Fitting a nanobody to an acidic helix and loop surface

The site on this CoA-binding domain-containing protein from Bacteroidota poses a mixed chemical problem. Acidic side chains, amides and backbone groups lie beside leucines, a proline and a tyrosine, across helices and the loops around them. A binder has to cover the nonpolar parts while replacing the hydrogen bonds that the polar parts would otherwise make with water.

Target sequence: MSKKTLVLGASLKAERYSNIVIHRLRKYNVETVAIGLRPGTIDDVAIDTDLVPYEDVDTVTLYLNPQRQEPYYEYILSLNPNRVIFNPGTENPTFYKKLQNDGVEVEVACTLVMLGTKQY

Starting nanobody sequence: QVQLVESGGGLVQPGGSLRLSCAASGITFSRNSMGWYRQAPGKQRELVARSSPSGSTRYADSVKGRFTISRDNDKSTVYLQMNSLKPEDTAVYYCNIRGAYEGKRLLGESWGQGTQVTVSS

The predicted pose of the binder on its target:
């Protein structure tokens, strides 16, 4: 089962969870795309700095605080994902409502934990 | 400029069928995700069905198995076939379009004017 995943808020800094999660996703052979502020490559995943219209994204995992999420609401909805994961520190009830109105699953959880426990 | 024109609404008895159409202009239709939403009086607008450019579909649980979204790229039109209609399906139905990212700009969301569907004995 493909869970093609967009990591939104990707960082080149190895200590950041948004970096670690990309390595972990690729370790588990999850097809991964990434958007962040700085171009670069993590494992075999390039970081896009523009709002690329990726096709067939199943999951968006957020590493952005609620304020920084606002410019991405329409973009994320336009990708038509099956779910969006809100990692610790990214919880955004306003955005949950928009997603749920579009039939998108809202998961408030740590992506790394979900991957490590086979709950992904 | 994006324009969406819905048609096909009306009054129908429970168990009946209707087919809604939404003609789009001012956009590259084949690259856009299209959807149908509905709003009953006093309620929030809710998803009914969406179709991605690649043909993936999503349905609200309340309409699965009864409604079918389809698209005709040559006519720039999205359809909603509604079968086994129930009084609970009574609402204004709206067509929605979200554009793909083009260059550095995401195309704005556009809505149709809505078409009334009334299911009543």
């Amino acid at each position: 089962m493909s869970k093609k995943t967009l990591v939104l808020g990707a960082s080149l800094k190895a200590e950041r969870y948004s970096n670690i999660v990309i390595h972990r996703l690729r370790k588990y052979n999850v097809e991964t795309v990434a958007i962040g502020l700085r171009p670069g490559t993590i494992d075999d995943v390039a970081i896009d700095t523009d709002l690329v219209p990726y096709e067939d994204v199943d999951t968006v995992t957020l590493y952005l605080n609620p304020q920084r999420q606002e410019p991405y609401y329409e973009y994320i909805l336009s990708l038509n994902p099956n779910r969006v994961i809100f990692n610790p520190g990214t919880e955004n009830p306003t955005f949950y409502k928009k997603l749920q109105n579009d039939g998108v699953e809202v998961e408030v959880a740590c992506t790394l934990v979900m991957l490590g426990t086979k709950q992904y | 400029q994006v324009q969406l024109v819905e048609s096909g609404g009306g009054l129908v008895q429970p168990g009946g069928s209707l087919r809604l159409s939404c003609a789009a202009s001012g956009i590259t239709f084949s690259r856009n995700s299209m959807g149908w939403y509905r709003q009953a009086p006093g309620k929030q607008r809710e998803l009914v069905a969406r179709s991605s450019p690649s043909g993936s579909t999503r349905y609200a649980d309340s309409v699965k198995g009864r409604f079918t979204i389809s698209r005709d790229n040559d006519k720039s039109t999205v359809y909603l076939q509604m079968n086994s209609l129930k009084p609970e399906d009574t609402a204004v139905y709206y067509c929605n379009i979200r554009g793909a990212y083009e260059g550095k700009r995401l195309l704005g969301e556009s809505w149709g004017q809505g078409t009334q569907v009334t299911v009543s004995s």

All structures and binding outcomes here are computed, and none is measured. Residues are numbered sequentially along each chain, without an antibody numbering scheme. Every change is in the binder, and each design is compared with the reference, the best design so far.

At the start, the binder's framework Y37 and L47 meet target D102, which also forms a salt bridge with R98 of CDR3. In CDR2, S54 hydrogen-bonds to target D56, and R58 to the target stretch around N80. In CDR3, Y101 lies against target L51, V52 and P53, L106 rests on target E74 and Y75, and E109 sits near the like charge of E74.

The model suggests that Y101W, in CDR3, leaves affinity for the target higher than before. Tryptophan keeps the tyrosine's contacts with target L51 and P53, gives up V52, and extends to Y75 and S78, with a hydrogen bond to S78. Binder R98 no longer rests on S78. The larger ring system probably suits this spot because it spans loop and helix while still offering a hydrogen-bond donor. This design becomes the reference.

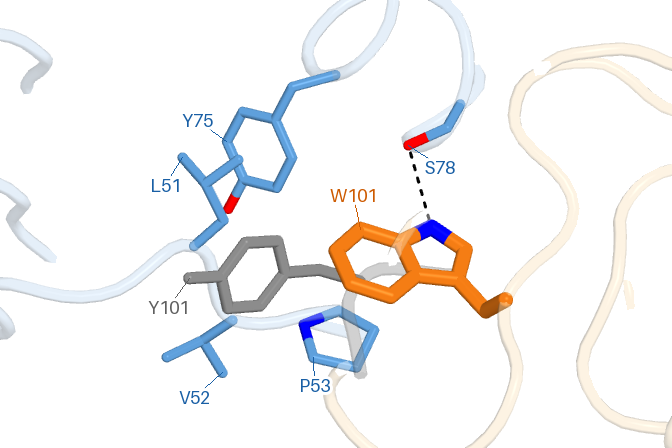
Y101W beside target L51, V52, P53, Y75 and S78, with the old side chain in gray, the new one in orange and target residues in blue. Only one of the repeated predictions is pictured each time, with dashes for its possible hydrogen bonds; only those that persist from model to model count as bonds in the text.

Next design: E102L, in CDR3. Predicted outcome: a gain of affinity. Neither glutamate nor leucine makes a lasting target contact here. Elsewhere, binder R31 settles on target P53, S33 hydrogen-bonds to target N80 and R98 lies against target D102, while L106 leaves target E74. Removing a negative charge near an acidic surface may help, or the loop may sit differently, but either reason is indirect. The reference now carries Y101W/E102L.

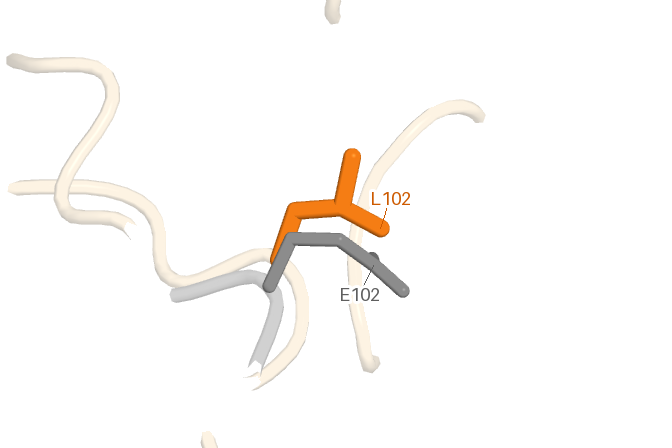
E102L, with no target residue close enough to be drawn.

As for the E109R variant, also in CDR3, it is predicted to bind the target much worse. The glutamate only grazes target E74, and an arginine might seem a natural partner for that acid. With it, however, the model finds no reliable binding pose, so there are no new contacts to interpret. Charge matching alone is a poor guide at this position.

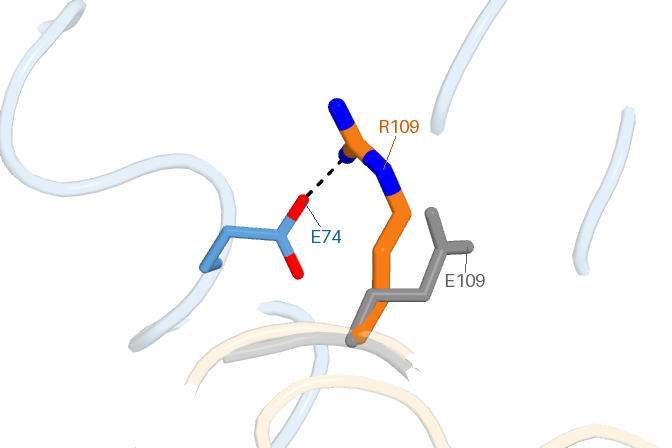
E109R beside target E74.

Binding is evaluated for L106G, which sharply hurts it in the prediction. In the reference, this CDR3 leucine lies against target Y75, and with glycine the complex has no dependable placement. Glycine removes the nonpolar cover for the tyrosine ring and makes the backbone more flexible, and either could contribute.

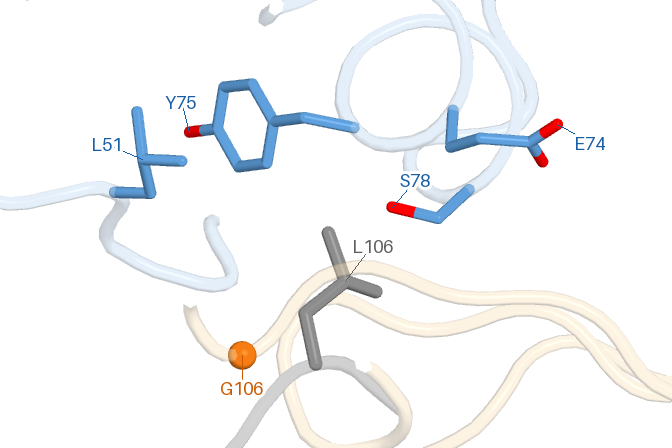
L106G with target L51, E74, Y75 and S78.

According to the model, R50N in CDR2 leaves affinity far lower than before. The arginine hydrogen-bonds to target N80 and lies against target D102. Asparagine keeps a bond to N80 but loses D102. That bond alone evidently does not suffice, and the length, charge or flat guanidinium group of arginine probably matters too.

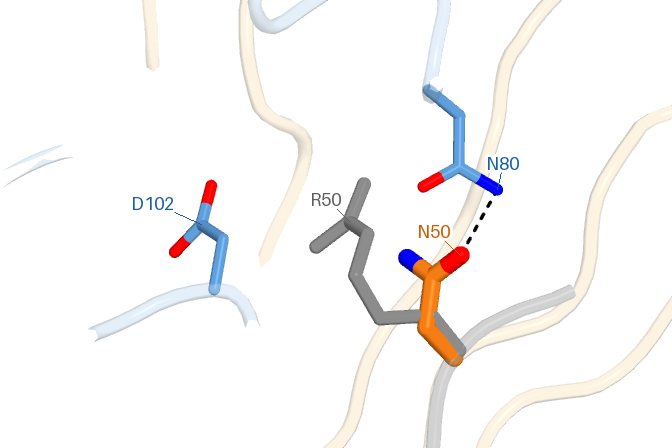
R50N with target N80 and D102.

Next design: S52E, in CDR2. Predicted outcome: a large loss of affinity. The serine sits at the fringe of target D56 and N80, and the glutamate variant yields no trustworthy pose. A longer, negative side chain could crowd this spot or be repelled by D56, though no contacts are available to confirm it.

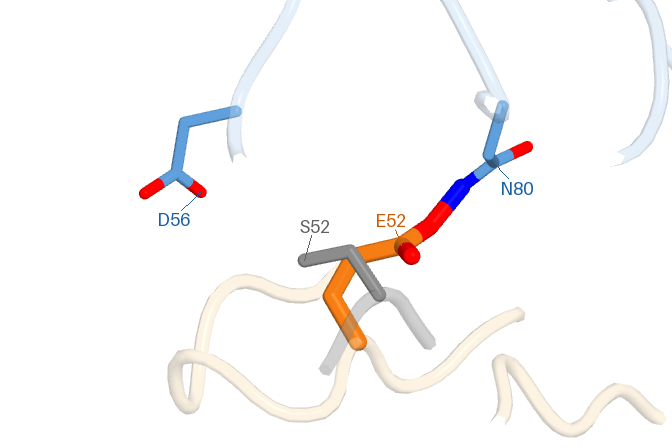
S52E with target D56 and N80.

As for the R50K variant, it is expected to bind the target much worse. Lysine keeps the hydrogen bond to target N80 and forms a salt bridge with target D102, where arginine lay against that residue. Meanwhile binder S33 loses its bond to N80, and L47 loses contact with D102. Since asparagine and lysine both fall short, the likely requirement is arginine's particular shape and spread of donors, which positive charge alone does not supply.

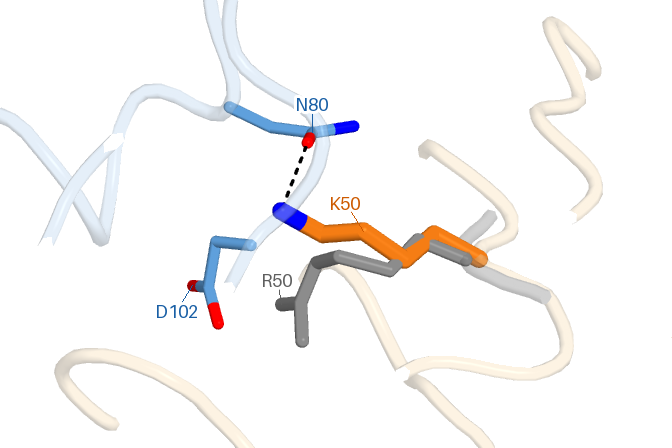
R50K with target N80 and D102.

Binding is evaluated for G108K in CDR3, which neither helps nor hurts appreciably in the prediction. Lysine, like glycine, only brushes target E74. Nearby contacts reshuffle: binder Y37 rests on target D102, R98 moves its packing from D102 to target S78, and L106 regains target E74, while S33 stops lying against target N80 and W101 loses its bond to S78. The position appears to have room for a side chain without profiting from this one, and G108 stays.

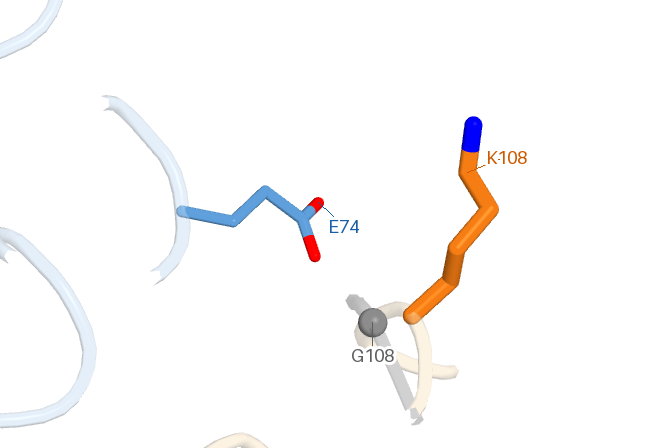
G108K beside target E74.

The model suggests that S51I, in CDR2, leaves affinity higher than before. Both serine and isoleucine make only marginal contact with target N80, and the one other difference is that binder S33 loses its hydrogen bond to N80. These contacts do not explain the gain. Isoleucine is common at this position in nanobodies and may steady the base of CDR2 from within. The reference now carries Y101W/E102L/S51I.

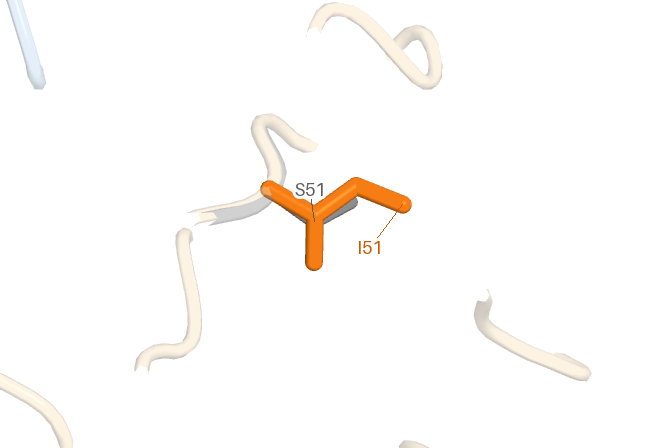
S51I, with no target residue near enough to be shown.

Next design: W101Y, restoring the original CDR3 residue. Predicted outcome: a large loss of affinity. Tyrosine lies against target P53 and hydrogen-bonds to the backbone of target L51, but gives up tryptophan's reach to Y75 and S78. Binder R31 loses target P53, and both S33 and R50 lose contacts with target N80. Binder R98 returns to target S78, and E109 again sits near the like charge of target E74. The preference for tryptophan thus holds in two backgrounds, and the ring may help seat the other loops.

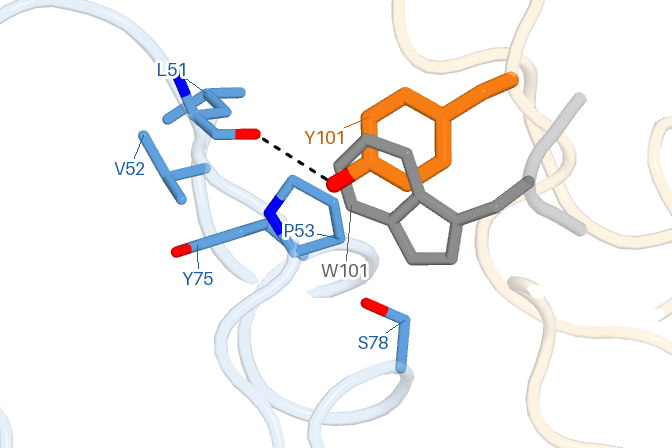
W101Y with target L51, V52, P53, Y75 and S78.

As for the R31E variant, in CDR1, the model has it binding the target much worse. The arginine rests on target P53, whereas glutamate finds no steady partner. Besides losing that contact, the change brings a negative charge toward the target loop carrying E55 and D56, so repulsion is a plausible cause.

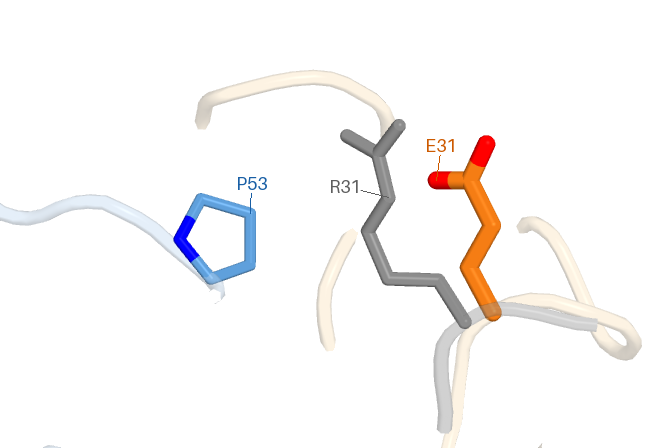
R31E beside target P53.

Binding is evaluated for R98N in CDR3, which hurts it in the prediction. Asparagine still lies against target L77, hydrogen-bonds to target D102 and gains a backbone-to-backbone bond with target S78. It gives up arginine's salt bridge and packing with D102. Binder R58 also loses its bond to the backbone of target N80, and E109 loses a backbone hydrogen bond with target E74. Neutral bonds seem to be an incomplete substitute for the charged pair.

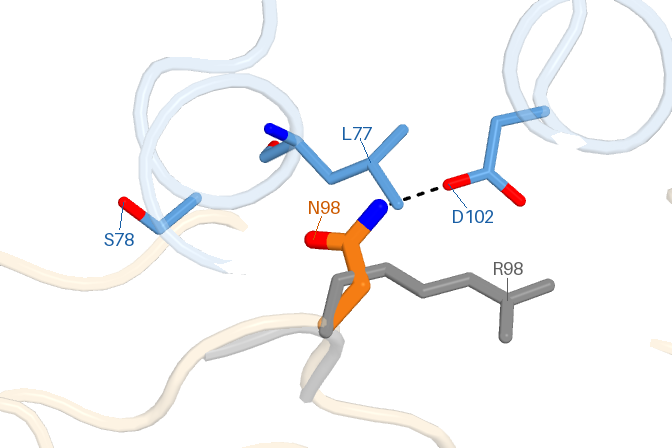
R98N with target L77, S78 and D102.

In the model, R31K leaves affinity about where it was. Lysine trades arginine's contact with target P53 for a salt bridge with target E55. Taken with the glutamate result, this suggests that a long, positive side chain suits binder position 31 and that its exact partner matters less. The reference keeps R31.

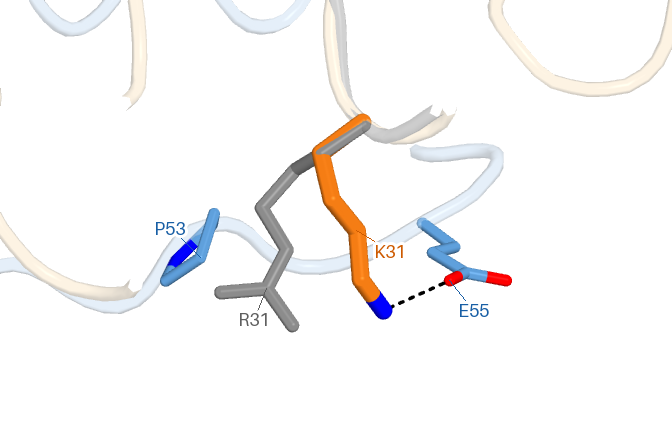
R31K with target P53 and E55.

Next design: G99S, in CDR3. Predicted outcome: a large loss of affinity. Glycine just skims target E74 and S78, and serine skims only S78. The losses lie elsewhere: binder R31 leaves target P53, S33 leaves target N80, and E109 loses its backbone bond with E74. Glycine may permit a loop shape or a close approach that even a small side chain disturbs.

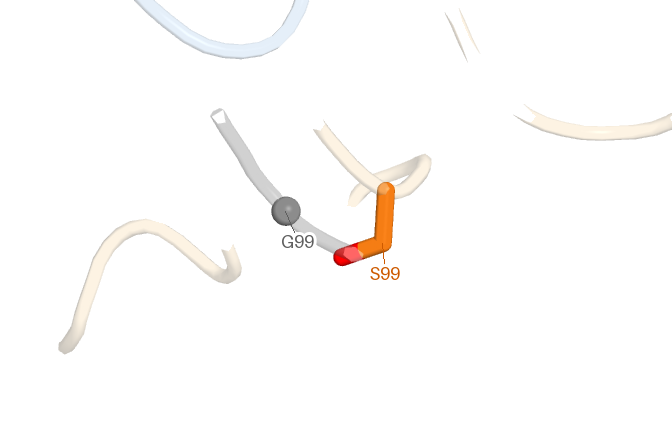
G99S, with the old binder laid onto the new pose and no target residue close enough to be drawn.

As for the R58V variant, in CDR2, it is predicted to bind the target much worse. The arginine hydrogen-bonds to the backbones of target N80, P81 and D102, bonds to the side chains of N80 and N82, and lies against G103. Valine retains only a glancing contact with G103, and binder E109 loses its backbone bond with target E74. A short nonpolar side chain has no donors to offer, which probably accounts for the loss.

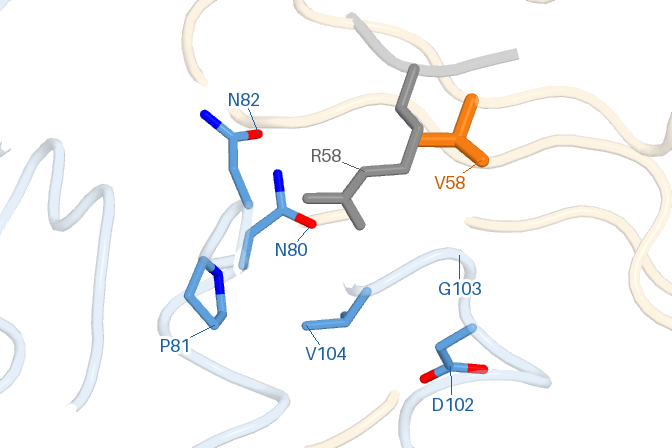
R58V with target N80, P81, N82, D102, G103 and V104.

Binding is evaluated for R58T, which greatly hurts it in the prediction. Threonine has a hydroxyl group but holds no stable contact with the target, so arginine's whole network disappears. Binder R50 also comes away from target D102. Together with valine, this suggests that polarity is of little use here without the reach of arginine.

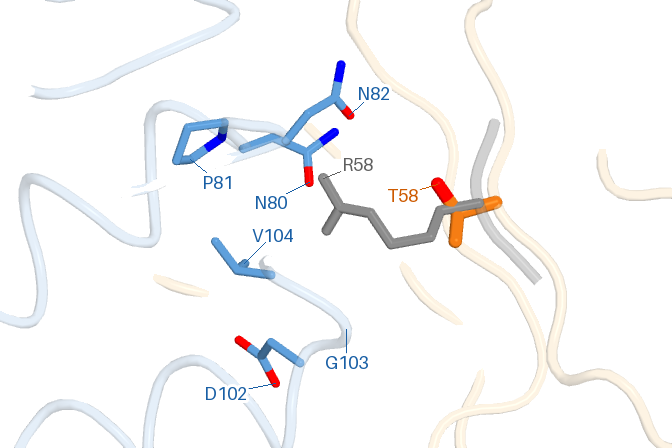
R58T with target N80, P81, N82, D102, G103 and V104.

The model suggests that R50P leaves affinity far lower than before. Where arginine engaged target N80 and D102, proline gives no credible pose for the complex. It lacks the guanidinium group, as the other replacements here did, and may also distort the strand leading into CDR2. R50 stays.

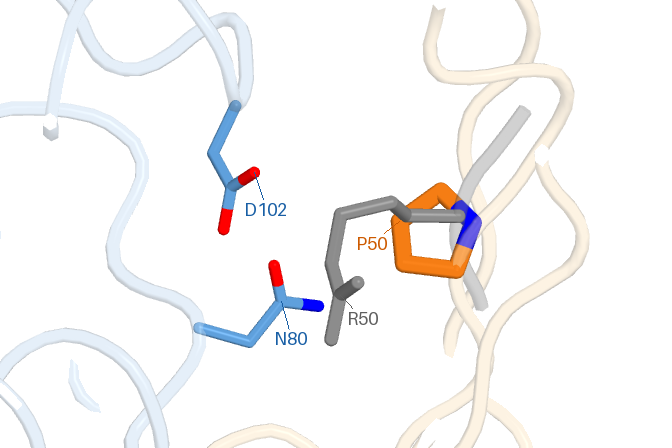
R50P with target N80 and D102.

The best design overall is Y101W/E102L/S51I. It is predicted to bind far better than the starting nanobody, and its modelled interface is confident.

Final nanobody sequence: QVQLVESGGGLVQPGGSLRLSCAASGITFSRNSMGWYRQAPGKQRELVARISPSGSTRYADSVKGRFTISRDNDKSTVYLQMNSLKPEDTAVYYCNIRGAWLGKRLLGESWGQGTQVTVSS

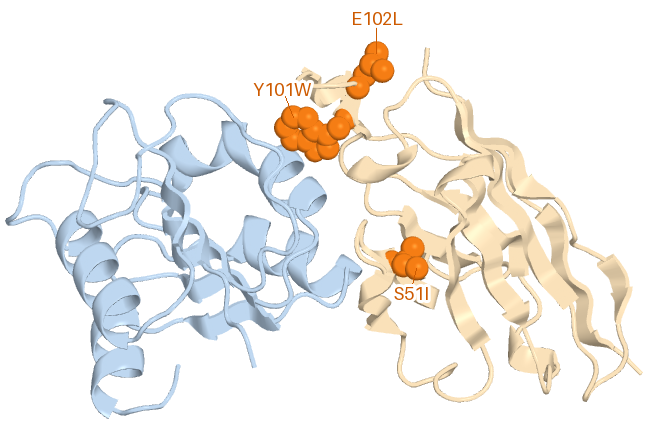
The whole final complex, with the target in pale blue, the binder in pale orange and the side chains that differ from the start as orange spheres.

For the polar region around target N80 and D102, the predictions favor arginines at binder positions 50, 58 and 98. R50 links N80 and D102, R58 feeds hydrogen bonds to the surrounding backbone and amides, and R98 pairs with D102 while resting on target L77. Binder S33, Y37, L47 and S54 add contacts that were not tested by substitution.

For the nonpolar region, they favor tryptophan at binder position 101, spanning target L51, P53, Y75 and S78, and leucine at 106 against Y75. Binder position 31 takes arginine or lysine. Isoleucine at 51 and leucine at 102 are favored despite little or no direct contact, and binder G99, S52 and E109 are best kept.

The predictions argue against acids at binder positions 31 and 52, against shortening the interface arginines, and against stripping the side chain from 106. They also warn against relying on charge pairing alone: lysine at 50 forms a salt bridge and arginine at 109 looks suited to one, yet both greatly weaken modelled binding.